# Editing a nanobody against a Neisseria OST-HTH/LOTUS protein

The target was an OST-HTH/LOTUS domain-containing protein from Neisseria.

Target sequence: MDSGSNHAAGTAPNSGIRKKTANELKCDTALMNLLREAIANCRDEDGWAPLSHVGKVINNQSSFDSRNYGYEKLGDLFRAIDIFETKLSENKSQLYVKNKRTK

Starting nanobody, numbered sequentially along the chain: QVQLVESGGGLAQAGGSLRLSCAASGRTFSIKVMAWFRQPPGKEREFVAAGTWSRGTTYYADSVKGRFTISRDNAKNTVYLQMNSLKPEDTAVYYCAADRSEEYQGEYEIDYWGQGTQVTVSS

Here is the predicted structure of the unmutated complex.
């Protein structure tokens, strides 16, 4: 049975997939480490990493699937977590992600 | 599975207008982003415009801002690209693109591509 979290607030979501909140995601230490490490692997000198490269790094290291967290694509997941920032490249062909809290 | 079919391409004079259409069919309920890309002769494919299916958020390449407008007819599952003030450098094959992401996230996140329609702008 679908958990019903936020079920009544939106259109009929998938019964087996609930969109996790930003707080739930941030409390998932393994997830947060995976996302941060992937960015660190691909980032430029200003901290921006192309989403496509970040996705490849994650997929090479795990059986990660953003849909298990209720997000259709990896970019949607990053956008849901306020620790991360996203921007389109100047020609708008690529999405970049950045870890705002890089030490 | 989603199929995208472009139409409306052809020959135009500089300063003229064309309107491209992209009809989406199949399991279109999951599509949240529609976009247009183009490939000029001898060049790599480049972004033109994108919009979300459910929101008014739109993005345009700098080279087309103010001249091109992306729009949608929800009843027909069709997206349009209105191209005004055409220039010879707009000559390209134009591709319709669709994506299941909640927002436009770049070319590499596109799930479905159309076959393309030729636009030729003569001086």
């Amino acid at each position: 049975m679908d958990s019903g979290s936020n079920h009544a607030a939106g259109t009929a979501p998938n019964s087996g997939i609930r969109k996790k909140t930003a707080n739930e995601l941030k409390c998932d230490t393994a997830l947060m480490n995976l996302l941060r490490e992937a960015i660190a692997n691909c980032r430029d000198e200003d901290g921006w990493a192309p989403l496509s490269h970040v996705g490849k790094v994650i997929n090479n290291q795990s059986s990660f699937d953003s849909r298990n967290y209720g997000y259709e694509k990896l970019g949607d997941l990053f956008r849901a977590i306020d620790i991360f920032e996203t921007k389109l490249s100047e020609n708008k062909s690529q999405l970049y992600v950045k870890n705002k809290r890089t030490k | 599975q989603v199929q995208l079919v472009e139409s409306g391409g052809g020959l135009a004079q500089a300063g003229g207008s064309l309107r491209l259409s992209c009809a989406a069919s199949g399991r279109t309920f999951s599509i949240k982003v529609m976009a247009w890309f183009r490939q000029p002769p001898g060049k790599e494919r480049e972004f033109v415009a994108a919009g979300t299916w459910s929101r008014g958020t739109t993005y345009y390449a700098d080279s087309v801002k103010g001249r091109f407008t992306i729009s949608r007819d929800n009843a027909k599952n069709t997206v349009y690209l209105q191209m005004n003030s055409l220039k010879p450098e707009d000559t390209a094959v134009y591709y319709c693109a669709a994506d299941r992401s909640e927002e436009y996230q770049g070319e590499y996140e596109i799930d479905y591509w159309g076959q393309g329609t030729q636009v030729t702008v003569s001086s």

All structures and binding outcomes here were predicted computationally, not measured.

## 1. Gln105Gly + Glu107Gln

With Gln105Gly + Glu107Gln in CDR3, predicted binding was far looser than for the starting nanobody, which remained the reference (the best design so far). Gln105 had hydrogen-bonded to target Gly75 and Asp76 and lain against Arg79 and Leu95, while Glu107 paired backbones with target Ser93. The variant had no reliable pose. Removing the Gln105 side chain seemed the likelier cause, though neither edit was isolated.

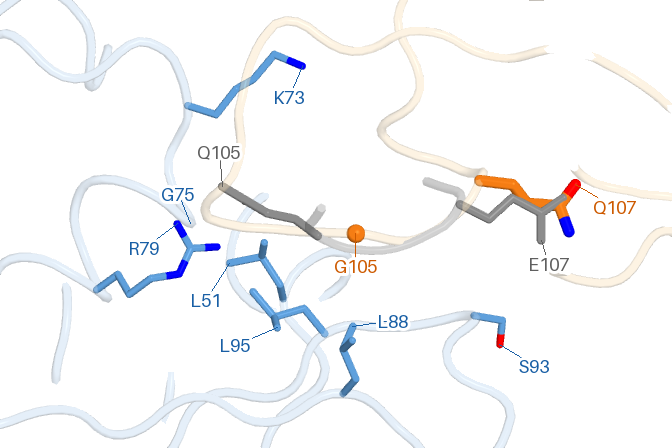
Gln105Gly + Glu107Gln overlaid on the earlier pose, with old side chains gray, new ones orange, and target residues including Gly75, Arg79 and Ser93 blue. The close-ups each come from a single predicted structure, whose polar contacts are dashed; the text counts only contacts that most of the models share.

## 2. Asp111Glu

After Asp111Glu in CDR3, the binder was expected to bind about as before. The longer acid kept the salt bridge to target Lys73, and binder Glu109 gained one to the same lysine without evident benefit. The reference stayed.

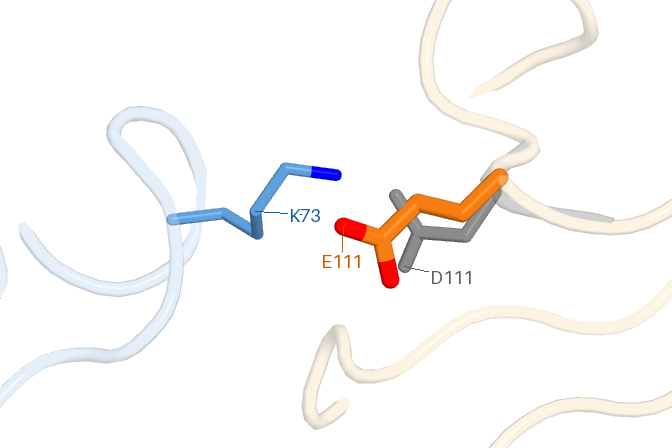
Asp111Glu beside target Lys73.

## 3. Ser101Val + Glu109Tyr

Ser101Val + Glu109Tyr, both in CDR3, was predicted to reduce affinity sharply. Ser101 had only grazed target Lys73 and Asp76, whereas Glu109 touched target Leu51 and bonded through its backbone to Lys73. No dependable pose emerged. Either added bulk or lost charge could have been responsible.

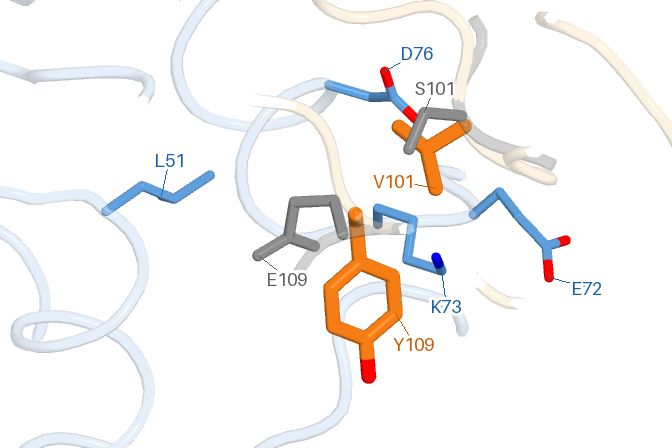
Ser101Val + Glu109Tyr overlaid on the earlier pose near target Leu51, Lys73 and Asp76.

## 4. Gln105Tyr

The binder bearing Gln105Tyr was modelled to stick better and became the reference. Tyrosine still covered target Gly75, Arg79 and Leu95 and bonded to Asp76. It gave up the Gly75 hydrogen bond but rested against Asp76, bonded to its backbone, and paired backbones with Leu95, perhaps tying the loop more closely to both helix and strand.

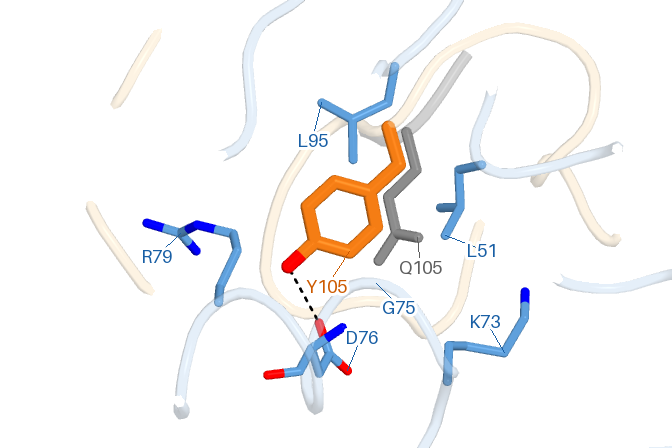
Gln105Tyr among target Gly75, Asp76, Arg79 and Leu95.

## 5. Gly106Val

By prediction, Gly106Val left the binder holding far less tightly. This CDR3 glycine had just brushed target Leu88 and the Lys92–Gln94 loop. Valine met target Ser52, Gln94 and Leu95, but in a different pose, suggesting that the original arrangement could not accommodate it.

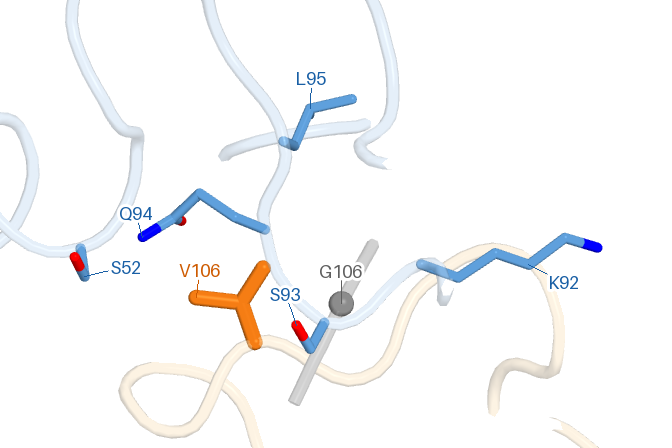
Gly106Val near target Ser52, Gln94 and Leu95.

## 6. Ser101Lys

For Ser101Lys, computed binding was much looser. Ser101 had rested against target Lys73 in the reference, and the variant could not be placed with confidence. A long, positive side chain beside that lysine plausibly brought both crowding and repulsion.

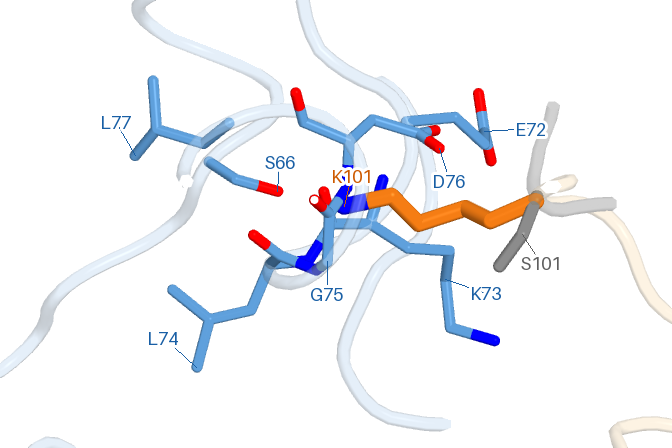
Ser101Lys overlaid on the earlier pose near target Glu72, Lys73 and Asp76.

## 7. Tyr59Asp

After Tyr59Asp in CDR2, the binder was expected to bind far more loosely. The ring had lain against target Leu88, on a strand, and no convincing pose survived its replacement. A short, charged side chain was presumably a poor partner for leucine.

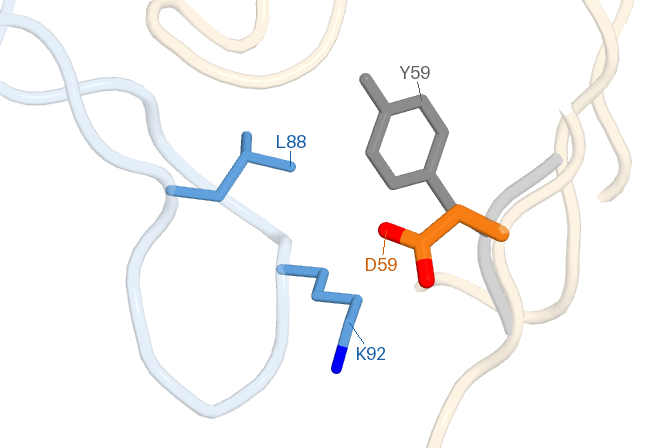
Tyr59Asp overlaid on the earlier pose beside target Leu88 and Lys92.

## 8. Tyr104Asp

Tyr104Asp in CDR3 was predicted to reduce affinity greatly. Tyr104 had leaned on target Leu88 and Lys92 and hydrogen-bonded to the latter's backbone. Aspartate gave no trustworthy pose, probably because it lacked both the reach and the nonpolar surface.

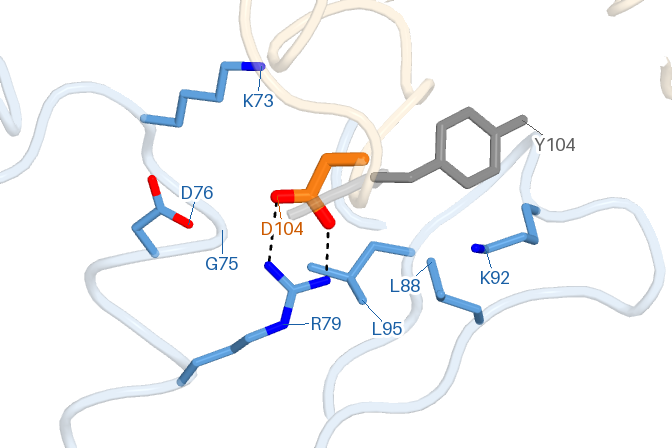
Tyr104Asp with target Arg79, Leu88 and Lys92.

## 9. Gly106Leu

The binder bearing Gly106Leu was modelled to stick far worse. Glycine's light contact with the target's Lys92–Gln94 loop gave way to an uncertain pose. Together with the valine result, this suggested a need for glycine's small size or backbone freedom.

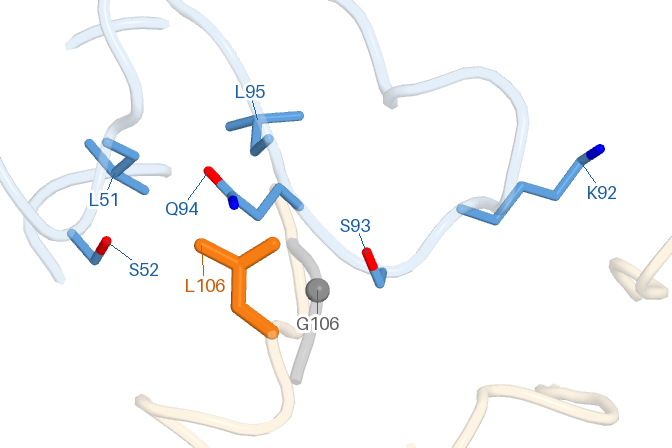
Gly106Leu overlaid on the earlier pose near target Ser52, Ser93 and Gln94.

## 10. Tyr105Ser

In the prediction, Tyr105Ser left the binder holding more tightly, and this design became the reference. Serine exchanged tyrosine's broad contacts for a hydrogen bond to target Arg79, which also bonded to the backbone of binder Tyr104. Binder Phe47 reached target Ser93, and binder Tyr108 traded target Gln94 for Leu51. The smaller residue may have let its neighbours settle more favorably.

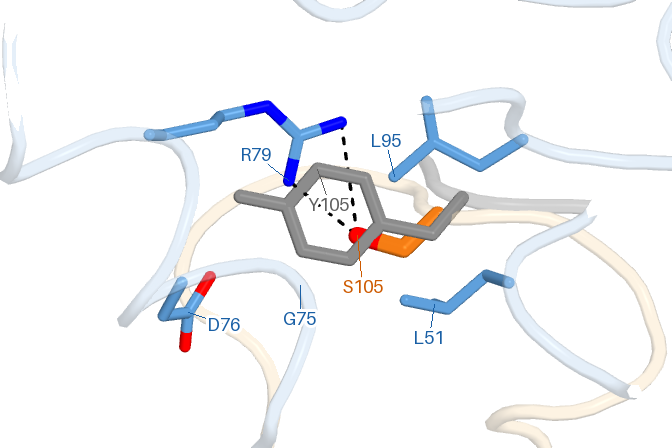
Tyr105Ser among target Asp76, Arg79 and Leu95.

## 11. Thr52Ile

With Thr52Ile in CDR2, predicted binding was looser. Neither residue touched the target consistently, but binder Phe47 lost target Ser93, and binder Tyr108 returned from target Leu51 to Gln94. The effect appeared indirect, and the contacts did not reveal its cause.

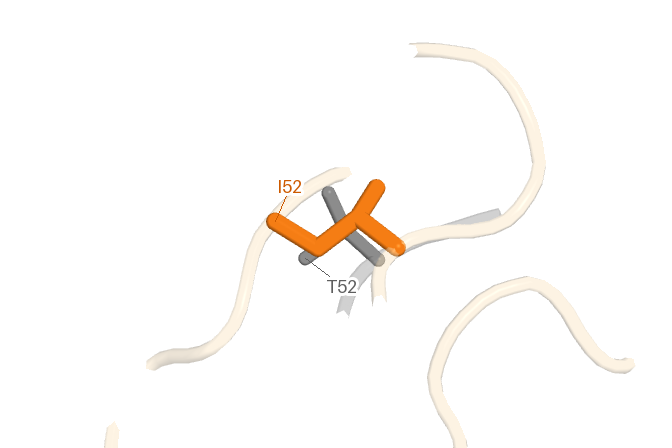
Thr52Ile, with no target residue near enough to draw.

## 12. Ser101Asp + Ser105Asp

After Ser101Asp + Ser105Asp, the binder was expected to bind much more loosely. The serines had contacted target Lys73 and Arg79, respectively, yet acids beside these positive residues yielded no reliable pose. Repulsion from target Asp76 or the cost of burying charge might explain this, but the two edits could not be separated.

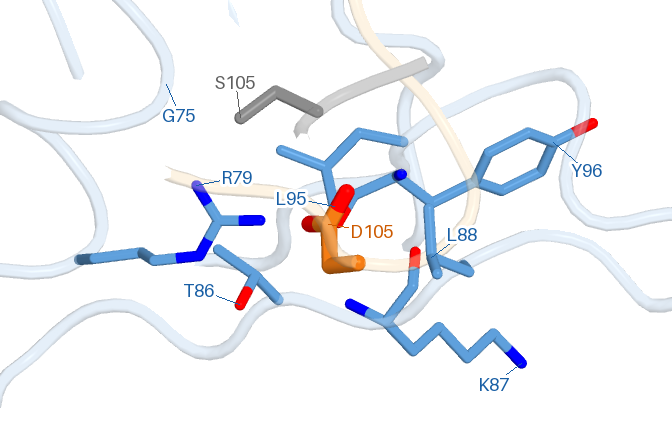
Ser105Asp overlaid on the earlier pose near target Gly75, Arg79 and Leu95.

## 13. Phe29Ser + Ser105Tyr

Phe29Ser + Ser105Tyr was predicted to reduce affinity relative to the reference. Position 29, in CDR1, made no lasting target contact either way. Tyr105 again covered target Gly75, Asp76, Arg79 and Leu95, but the pose shifted and the binder's Tyr104 backbone lost its bond to Arg79. This agreed with design 10, although Phe29Ser may have contributed.

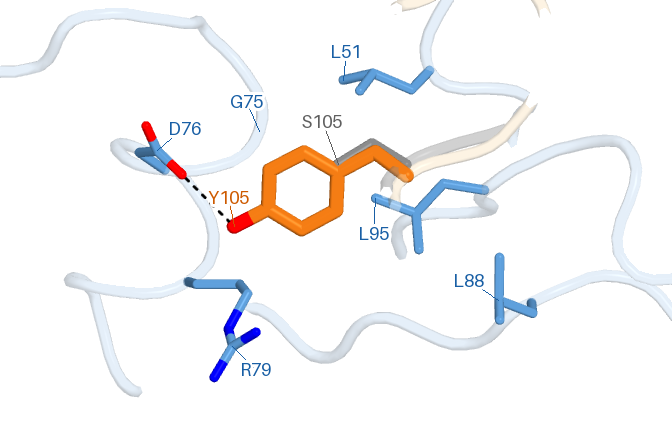
Ser105Tyr among target Gly75, Asp76, Arg79 and Leu95.

## 14. Ser105Val

The binder bearing Ser105Val was computed to stick far worse. Valine removed the hydroxyl that could bond to target Arg79, and no credible pose remained. Since the larger tyrosine had fitted, branching close to the backbone seemed a likelier problem than size.

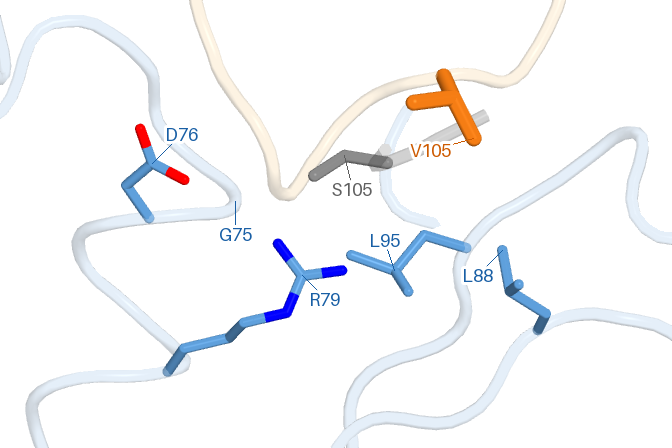
Ser105Val overlaid on the earlier pose near target Asp76, Arg79 and Leu95.

## 15. Asp99Gly + Tyr108Ser

As modelled, Asp99Gly + Tyr108Ser in CDR3 left the binder holding more tightly, and both edits entered the reference. Asp99, originally salt-bridged to target Lys73, no longer had a persistent contact, and glycine made none. Ser108 kept tyrosine's contact with target Ser52 but lost Leu51, while binder Glu109 lost its backbone bond to target Lys73. These losses did not explain the gain, and neither edit could be credited alone.

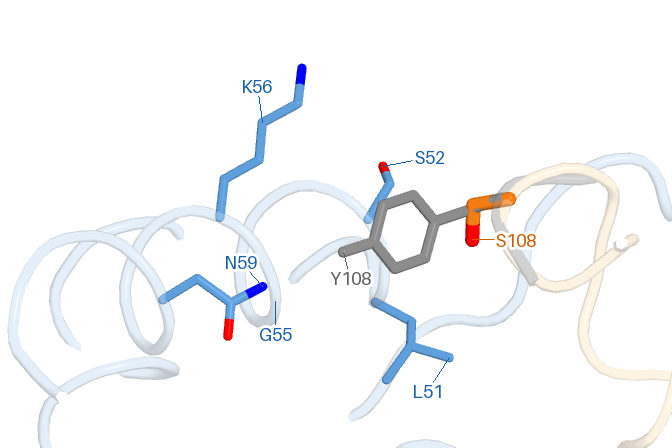
Tyr108Ser beside target Leu51 and Ser52.

## 16. Ser105Met

For Ser105Met, predicted binding was looser. Methionine spread over target Gly75, Asp76, Arg79 and Leu95, but the hydrogen bonds from binder positions 104 and 105 to Arg79 disappeared. Binder Glu109 also lost its bonds to the backbone of target Leu74 and Gly75. Extra packing apparently did not compensate.

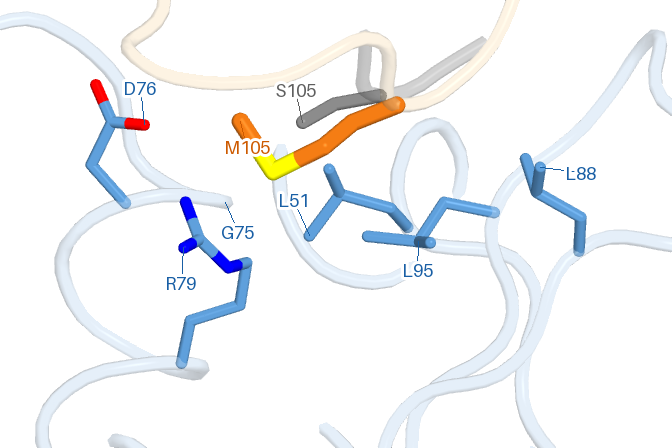
Ser105Met among target Gly75, Asp76, Arg79 and Leu95.

## 17. Ser105His

After Ser105His, the binder was expected to bind about as before, and serine stayed. Histidine touched the same target residues as methionine and likewise gave up the Arg79 hydrogen bonds, so those seemed dispensable. Binder Glu109 kept its bonds to the target backbone, which may explain the different outcome.

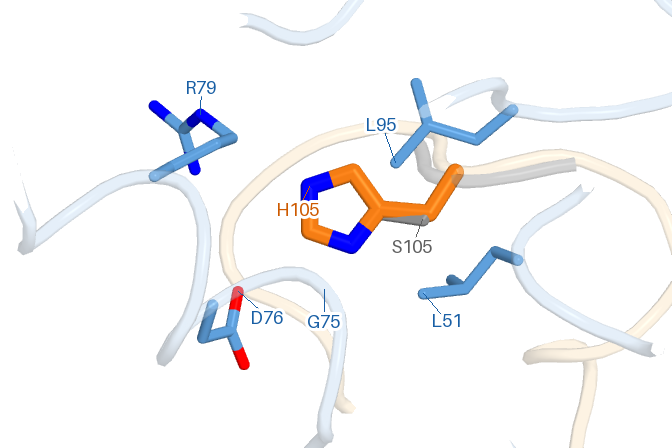
Ser105His among target Gly75, Asp76, Arg79 and Leu95.

## 18. Tyr59Phe

Tyr59Phe was predicted to roughly preserve affinity and was not carried forward. Phenylalanine lay against target Leu88 as tyrosine had. Set beside Tyr59Asp, this suggested that the ring mattered and the hydroxyl added little.

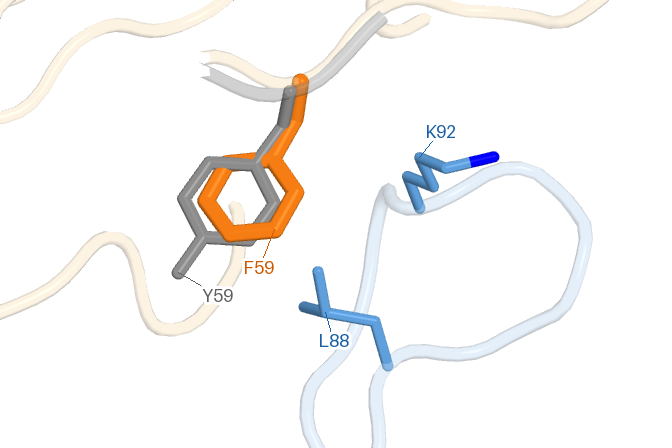
Tyr59Phe beside target Leu88 and Lys92.

## The final design and what the target favors

Design 15 was the best overall, carrying Asp99Gly + Gln105Ser + Tyr108Ser relative to the start. It was predicted to bind far better than the starting nanobody, with a confidently modelled interface.

Final sequence: QVQLVESGGGLAQAGGSLRLSCAASGRTFSIKVMAWFRQPPGKEREFVAAGTWSRGTTYYADSVKGRFTISRDNAKNTVYLQMNSLKPEDTAVYYCAAGRSEEYSGESEIDYWGQGTQVTVSS

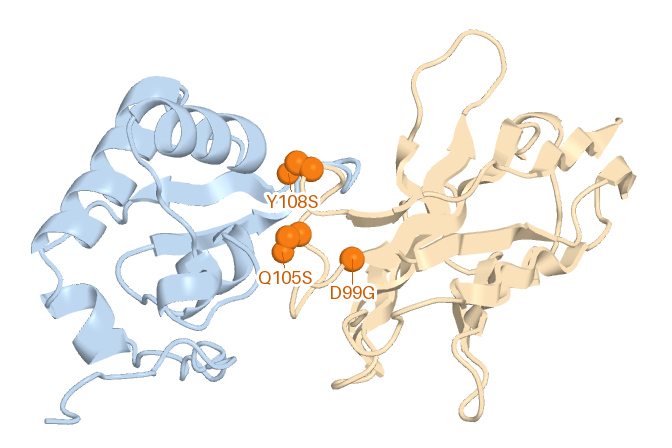
The final complex, with the target pale blue, the binder pale orange, and Asp99Gly + Gln105Ser + Tyr108Ser as orange spheres.

The predictions favored an interface carried mainly by CDR3. Binder Glu102, Asp111 and framework Asp62 formed salt bridges with target Lys19, Lys73 and Lys92, respectively, while binder Arg100 paired with target Glu72 and binder Glu109 held the target's Leu74–Gly75 backbone. Of these, only position 111 was edited alone, and either acid served.

They also favored aromatic rings at binder positions 59 and 104 against target Leu88, glycine at 106, and serine at 101. Position 105, facing target Arg79 and Leu95, did best with serine or histidine, and glycine at 99 with serine at 108 helped as a pair. The predictions argued against aspartate in place of either ring, lysine at 101, isoleucine at 52, and valine or methionine at 105, as well as hydrophobic bulk at 106.